The target is a leucine-rich repeat domain-containing protein from Blautia obeum.

Target sequence: MSSVKVGRSVRLIGKQCFYGCKKLRTLNIQSPGLSQKYTGSNAFKGTPAKMKVYVPRKQAKNYKKLFLKRGMRKTVTFKGIR

Starting nanobody, numbered sequentially along the chain: QVQLVESGGGLVQAGDSLRLSCAASGRTDSLYFLAWFRQAPGKEREFVAAISRNGAFEYYADSVRGRFTISKDNAKNTVNLRMNSLKSEDTAIYYCAADEPPLVPPQFGPKDFNYWGQGTQVTVSS

Modelled complex:
């Protein structure tokens, strides 16, 4: 799998949900409701350095900080959408 | 025991749209993923798209991203694949598949799925 869409109503991303997904190139986060409390440890650990992450525009700064704390590489590209 | 039945295949022109459906019956409450795979002549069966049980996560192969949409109709217990902007390389037998336990992280190889439909042919002529 190279592309994942996370639906608008999602508030929970489980521990290690995308751990080691080395082929993941595109992550489309439509949900504005993600938080530190409900995003599990290492959810994005082992995902690629070259990845595009689309997030709601209002959440872009917060989601970048959150996803880095959950193992995402700092080299990934964040794009704000809607 | 889970039974999967695909429908909606056919012959279309490049650029057309087509909608595949997969009806799931039996003990479906234990399934975590419903997925579409496809197999072109002379090629290995490949992952196309998958959807989580609650519909919250959609997964796509890179070759179909932006063109195909997977969706679930809980009332009818069906999973649909809407295929837009079809290309000749989309010609294949399309299979519905279901996985009992969740994988963490999710992996969508053919050997990771326990239940399969019989397949429906999609042919895209140029």
């Amino acid at each position: 799998m190279s592309s994942v869409k996370v639906g608008r109503s999602v508030r929970l991303i489980g521990k290690q949900c995308f751990y080691g997904c080395k082929k993941l190139r595109t992550l489309n986060i439509q949900s504005p409701g993600l938080s530190q409390k409900y995003t599990g440890s290492n959810a994005f650990k082992g995902t690629p350095a070259k990845m595009k992450v689309y997030v709601p525009r209002k959440q872009a700064k917060n989601y970048k900080k959150l996803f880095l704390k959950r193992g995402m590489r700092k080299t990934v590209t964040f794009k704000g959408i809607r | 025991q889970v039974q999967l039945v695909e429908s909606g295949g056919g012959l279309v022109q490049a650029g057309d749209s087509l909608r595949l459906s997969c009806a799931a019956s039996g003990r479906t409450d234990s399934l975590y993923f419903l997925a579409w795979f496809r197999q072109a002549p002379g090629k290995e069966r490949e992952f196309v798209a998958a959807i989580s049980r609650n519909g919250a996560f959609e997964y796509y192969a890179d070759s179909v991203r932006g063109r195909f949409t997977i969706s679930k109709d809980n009332a009818k217990n069906t999973v649909n694949l809407r295929m837009n902007s079809l290309k000749s390389e989309d010609t294949a037998i399309y299979y519905c598949a279901a996985d009992e336990p969740p994988l963490v992280p999710p992996q969508f190889g053919p050997k990771d799925f326990n239940y399969w439909g019989q397949g429906t042919q999609v042919t895209v002529s140029s």

All structures and effects on binding described here are computed rather than measured, and they may be mistaken.

## Round 1: Ala56Glu

When Ala56Glu is modeled, the stability of the complex is essentially unaffected. In the parent, here the starting design, Ala56 of CDR2 forms a backbone-to-backbone hydrogen bond with the target's Gly7. Such a bond needs no particular side chain, which may explain the tolerance, but the variant's pose is too uncertain to show what the glutamate does. The edit is not retained.

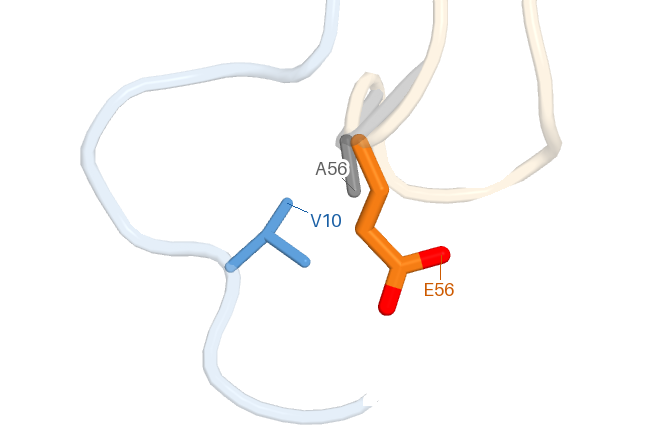
Ala56Glu beside the target's Val10, with the old side chain in gray, the new one in orange and target residues in blue. Throughout, dashed lines are the polar contacts of just the one model drawn; the text counts only contacts that most of the models share.

## Round 2: Pro101Arg

Introduced into the binder, Pro101Arg gives a predicted affinity that is greatly improved. Neither proline nor arginine at this CDR3 position makes a lasting contact with the target. Elsewhere, the binder's Arg65 leaves the target's Thr26 and approaches the like-charged Arg25, while the binder's Pro105 loses its packing against the target's Cys21. These shifts do not explain the gain, although removing a proline might let CDR3 adopt a more suitable shape. The variant becomes the parent.

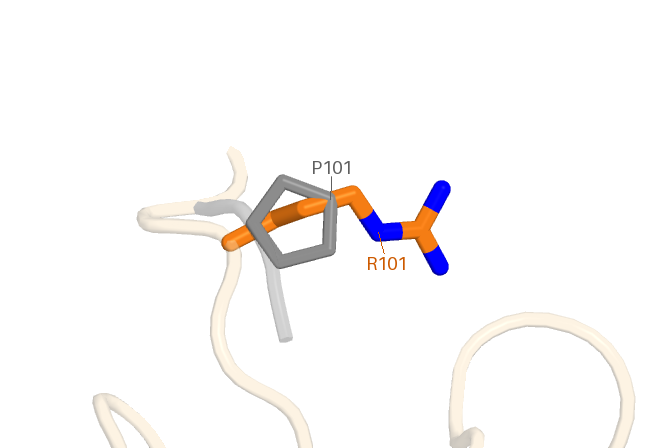
The site of Pro101Arg, with no target residue near enough to be drawn.

## Round 3: Tyr59Phe

For the Tyr59Phe variant, binding to the target probably deteriorates. Tyr59 of CDR2 rests against Met1 and Val4 in the target's N-terminal strand, and phenylalanine keeps this packing. The hydroxyl group therefore appears to contribute something, although no specific contact accounts for it. The parent keeps its tyrosine.

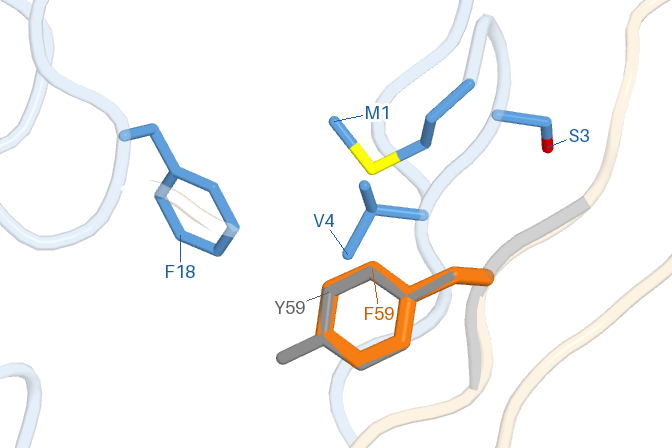
Tyr59Phe among the target's Met1, Ser3, Val4 and Phe18.

## Round 4: Val104Arg/Phe108Leu

Here Val104Arg/Phe108Leu, a pair of CDR3 edits, is examined. Predicted binding is diminished by it. Val104 only grazes the target's Lys15, Gln16 and Cys17, whereas the longer arginine donates a hydrogen bond to the backbone of Gln16. Phe108 packs against the target's Met1, a contact that the smaller leucine does not sustain. The binder's prolines also rearrange, with Pro105 moving onto Met1 and Pro106 leaving it for the target's Cys21. The lost aromatic packing may outweigh the new hydrogen bond, but this round cannot separate the edits, and the pair is discarded.

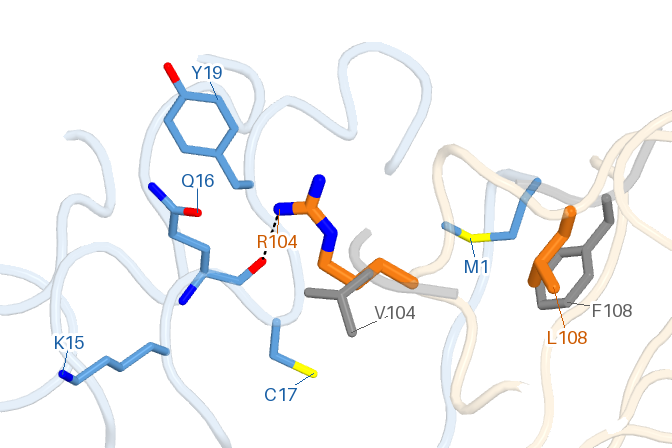
Val104Arg/Phe108Leu with the target's Met1, Lys15, Gln16, Cys17 and Tyr19.

## Round 5: Ala56Glu/Asp112Asn

When Ala56Glu/Asp112Asn is modeled, the complex is strongly destabilized. In the parent, Ala56 bonds through its backbone to the target's Gly7, and Asp112 of CDR3 has no persistent partner on the target. The variant cannot be placed reliably, so contacts offer no explanation. Since Ala56Glu was tested alone only on an earlier parent, the loss cannot be assigned to either edit. The parent is unchanged.

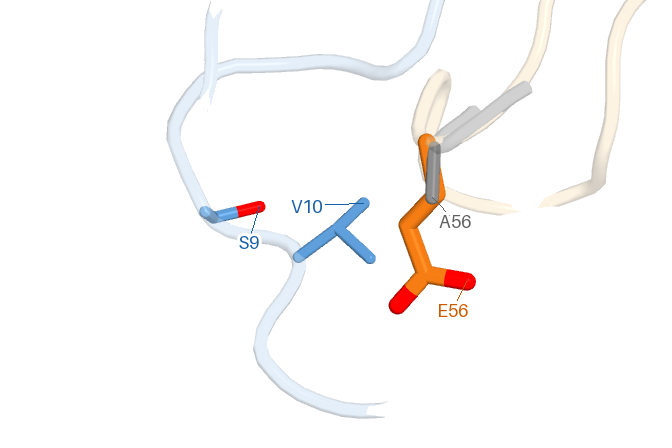
The Ala56Glu edit near the target's Ser9 and Val10.

## Round 6: Glu58Asp/Val104Thr

Introduced together, Glu58Asp/Val104Thr gives a computed affinity that is severely compromised. Glu58 of CDR2 pairs with the backbone of the target's Lys5, lies along its side chain and forms a salt bridge with it. Aspartate keeps the charge but is one methylene shorter, and may reach the lysine less well. Threonine adds polarity where Val104 brushes the target around Gln16. With no dependable pose for the variant, the role of each edit remains conjecture, and neither is kept.

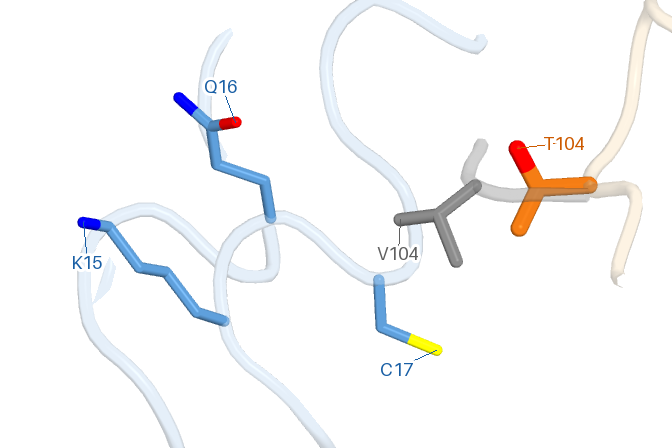
Val104Thr near the target's Lys15, Gln16 and Cys17, with the variant superimposed on the parent's pose.

## Round 7: Phe108Leu

For the Phe108Leu variant, binding probably deteriorates sharply. As in round 4, leucine fails to hold the contact that phenylalanine makes with the target's Met1. The salt bridge between the binder's framework residue Asp62 and the target's Arg25 also disappears. Methionine packs well against aromatic rings, and the isolated edit suggests that, in this parent, the ring helps to seat the binder. Phe108 stays.

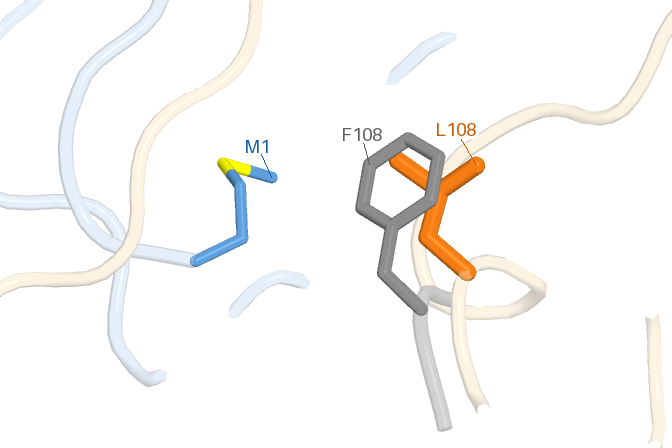
Phe108Leu next to the target's Met1.

## Round 8: Ala56Glu/Val104Arg/Pro106Ala

Here Ala56Glu/Val104Arg/Pro106Ala is examined, and modeled binding is enhanced by it. Glu56 preserves the backbone bond to the target's Gly7, and adds a hydrogen bond to Ser9 and packing against Val10. Arg104 replaces the glancing contact of valine with a hydrogen bond to the target's Gln16. Where Pro106 lay against the target's Met1, Ala106 lies against Cys21, and the binder's Pro105 takes up Met1 as Phe108 releases it.

Longer polar side chains plausibly suit these target loops because they reach hydrogen-bonding groups that alanine and valine cannot use. No single edit can be credited, however, and both Glu56 and Arg104 have appeared in less favorable combinations. All three edits pass into the new parent.

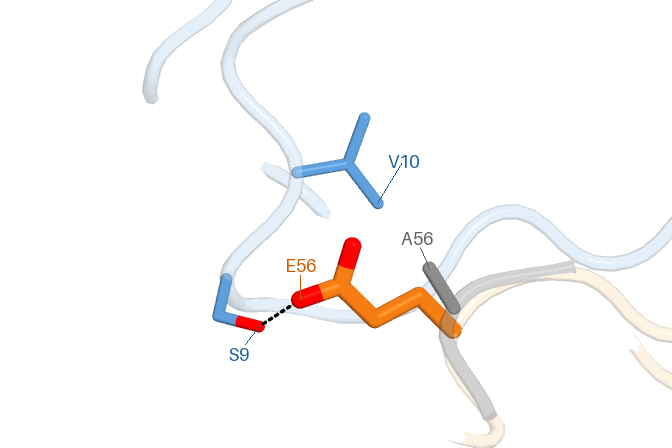
The Ala56Glu edit with the target's Ser9 and Val10.

## Round 9: Tyr59Leu

When Tyr59Leu is modeled, the complex is markedly destabilized. Leucine still packs against the target's Met1 and Val4, so the identity of its partners does not explain the loss. Taken with round 3, the result suggests that hydrophobic character is not enough, and that the flat ring and hydroxyl of tyrosine together fit this site better. The edit is rejected.

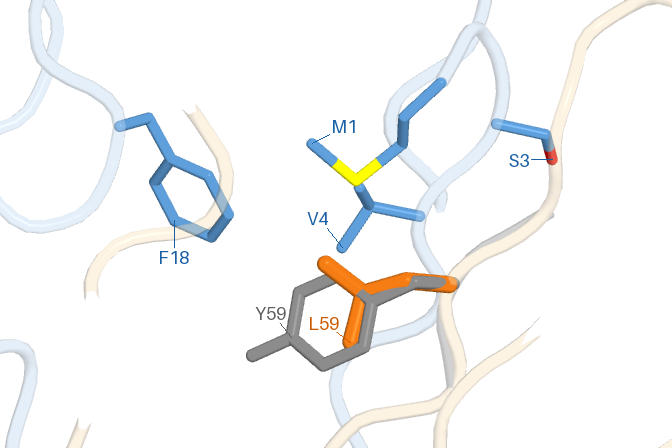
Tyr59Leu among the target's Met1, Ser3, Val4 and Phe18.

## Round 10: Glu58Arg/Tyr59Gly/Pro105Lys

Introduced into the parent, Glu58Arg/Tyr59Gly/Pro105Lys gives an expected affinity that is much reduced. No credible pose emerges, so only the parent's contacts can guide interpretation. Arginine puts a positive charge where Glu58 pairs with the target's Lys5, glycine removes the side chain that covers Met1 and Val4, and lysine brings a charge to the nonpolar contact of Pro105 with Met1 and Phe18. Any of these could be damaging, and none is carried forward.

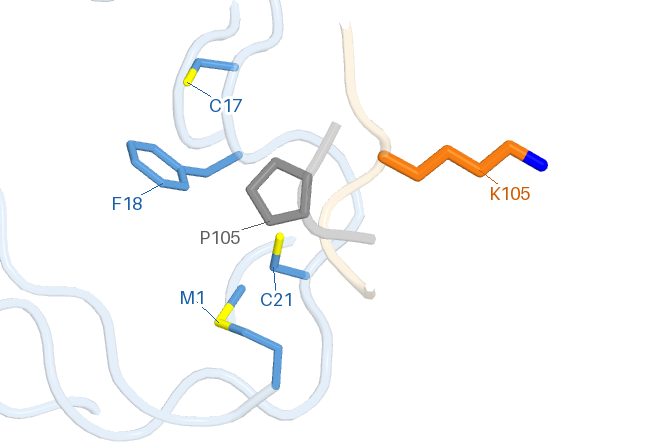
Pro105Lys near the target's Met1, Cys17, Phe18 and Cys21, with the variant superimposed on the parent's pose.

## Round 11: Tyr32Leu/Asp112Asn

For the Tyr32Leu/Asp112Asn variant, binding probably improves. Neither position 32 in CDR1 nor position 112 in CDR3 engages the target consistently, before or after the edits, so the contacts leave the gain unexplained. An indirect effect on the binder's loops is possible. Asp112Asn was also part of the unfavorable pair in round 5, which suggests that its effect depends on context or that Tyr32Leu supplies the benefit. Both edits enter the parent.

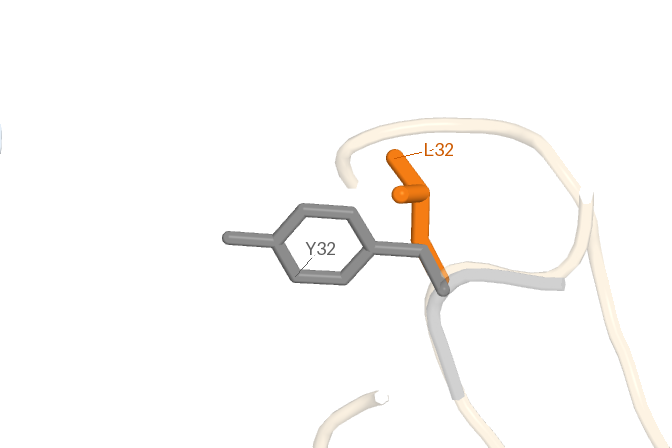
The site of Tyr32Leu, where no target residue lies close enough to be shown.

## Round 12: Asp99Ser/Pro102Tyr

Here Asp99Ser/Pro102Tyr is examined, and it lowers the predicted affinity. Both original CDR3 residues lack stable contacts with the target. Ser99 gains none, and the bulky Tyr102 only skims the target's Cys17. The interface thus gives little clue to the decline, which may instead reflect a change in the loop's conformation. The parent stands.

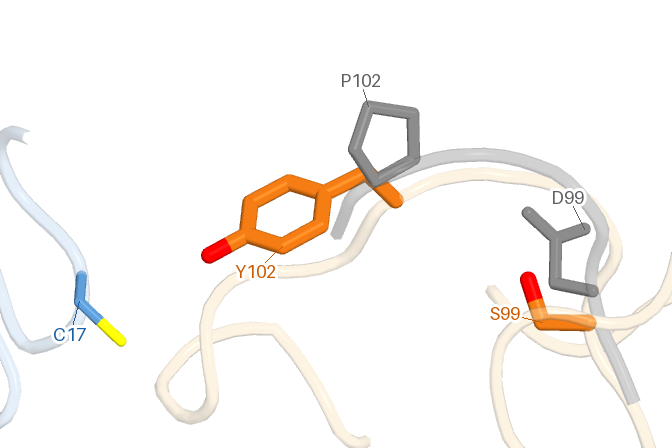
Asp99Ser/Pro102Tyr with the target's Cys17.

## Round 13: Phe57Tyr/Glu58Val

When Phe57Tyr/Glu58Val is modeled, the complex is substantially destabilized. Tyr57 in CDR2 keeps the packing of phenylalanine against the target's Val6, Val10 and Phe18, and adds a hydrogen bond to the backbone of Leu12. The binder's Glu56 also gains packing against the target's Gly7. Val58 retains the backbone bond and packing with the target's Lys5 but cannot form the salt bridge. That missing charge pair is a plausible cause, although a hydroxyl in the nonpolar site of residue 57 may carry its own cost. Neither edit is adopted.

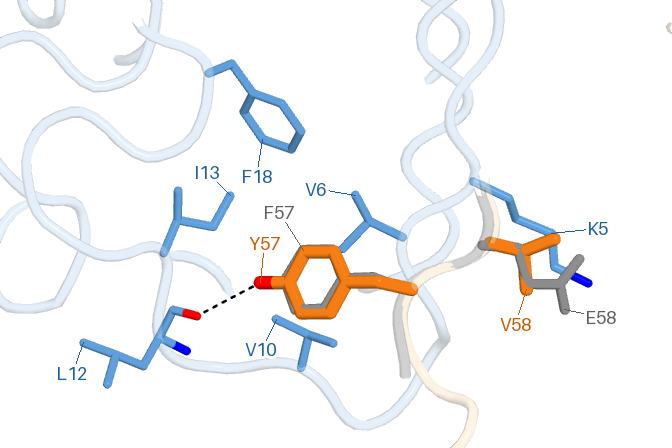
Phe57Tyr/Glu58Val with the target's Lys5, Val6, Val10, Leu12, Ile13 and Phe18.

## Round 14: Phe57Ile

Introduced alone, Phe57Ile gives a predicted affinity that is compromised. Phenylalanine sits against the target's Val6, Val10 and Phe18, whereas isoleucine makes only marginal contact with Val4, Lys5, Val6 and Val10 and no longer packs against Phe18. The neighboring salt bridge from the binder's Glu58 to Lys5 is lost as well. The ring probably fills this hydrophobic site in a way that a shorter, branched side chain cannot, and may steady the adjacent residue. Phe57 is retained.

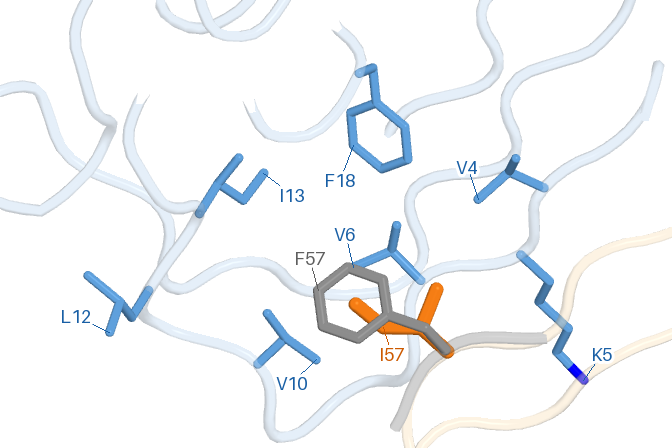
Phe57Ile among the target's Val4, Lys5, Val6, Val10, Leu12, Ile13 and Phe18.

## Round 15: Pro105Gly

For the Pro105Gly variant, binding is expected to deteriorate greatly. Pro105 packs against the target's Met1 and Phe18, while glycine merely brushes Gln16, Cys17, Tyr19 and Cys21. The binder's Phe108 returns to Met1, evidently without making up the difference. Proline likely provides both a compact nonpolar surface and a restrained backbone, and glycine gives up both. The edit is set aside.

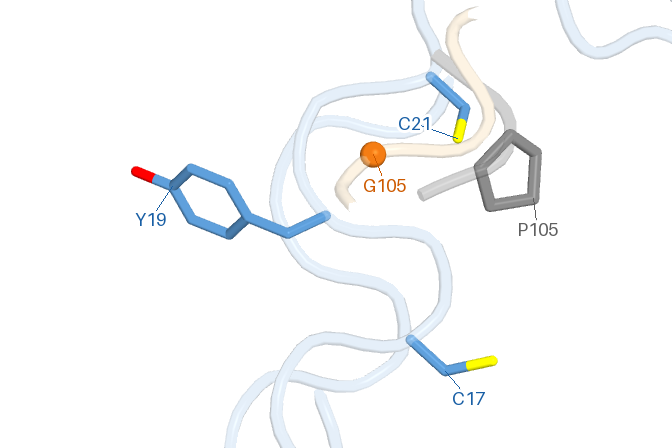
Pro105Gly near the target's Cys17, Tyr19 and Cys21, with the parent superimposed on the variant's pose.

## Round 16: Glu58Ile/Tyr59Arg/Arg104Tyr

Here Glu58Ile/Tyr59Arg/Arg104Tyr is examined. Computed binding is greatly diminished by it. Isoleucine cannot pair with the charge of the target's Lys5, arginine replaces the ring that lies on Met1 and Val4, and tyrosine removes the guanidinium group through which Arg104 can bond to Gln16. The variant's pose is unresolved, so these are possible causes only. The parent is kept.

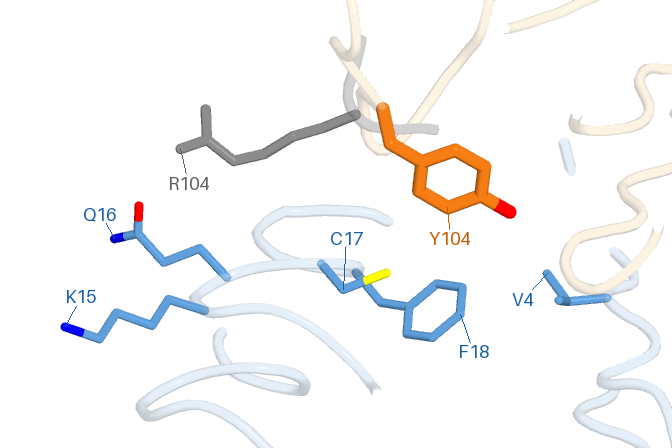
Arg104Tyr near the target's Val4, Lys15, Gln16, Cys17 and Phe18, with the variant superimposed on the parent's pose.

## The resulting design

The best design is the parent established in round 11, which carries Tyr32Leu/Ala56Glu/Pro101Arg/Val104Arg/Pro106Ala/Asp112Asn. It is predicted to bind far better than the starting nanobody, and its interface is modeled with confidence.

Final sequence: QVQLVESGGGLVQAGDSLRLSCAASGRTDSLLFLAWFRQAPGKEREFVAAISRNGEFEYYADSVRGRFTISKDNAKNTVNLRMNSLKSEDTAIYYCAADERPLRPAQFGPKNFNYWGQGTQVTVSS

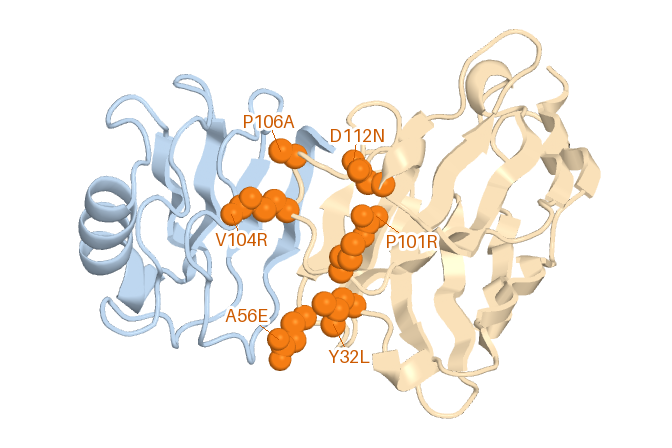
The final complex, with the target in pale blue, the binder in pale orange and the side chains that differ from the start as orange spheres.

## What the target favors

The predictions favor a binder that pairs with the target's N-terminal strand and the adjoining Gly7 through the backbones of residues 56, 58 and 60. Along this stretch they prefer phenylalanine at 57 against the target's Val6, Val10 and Phe18, glutamate at 58 opposite Lys5, and tyrosine at 59 over Met1 and Val4. Every variant that replaces Glu58 fares far worse, though always with other edits present. The framework contributes Phe47 against the target's Met1, Asp62 against Ser2 and Arg25, and Arg65 against Ser3, none of which was varied.

In CDR3, the models favor proline at 105 against the target's Met1 and Phe18. They also favored phenylalanine over leucine at 108 while that residue lay on Met1. Long polar side chains at 56 and 104, reaching the target's Val10 and Gln16, are favored in combination with Ala106. Arg101 and the Leu32/Asn112 pair improve predicted binding without steady contact, so positions outside the interface also merit attention. The changes to avoid are aliphatic replacements of the interface's aromatic rings, loss of the hydroxyl at 59 or the proline at 105, and probably any shortening, neutralization or charge reversal of Glu58.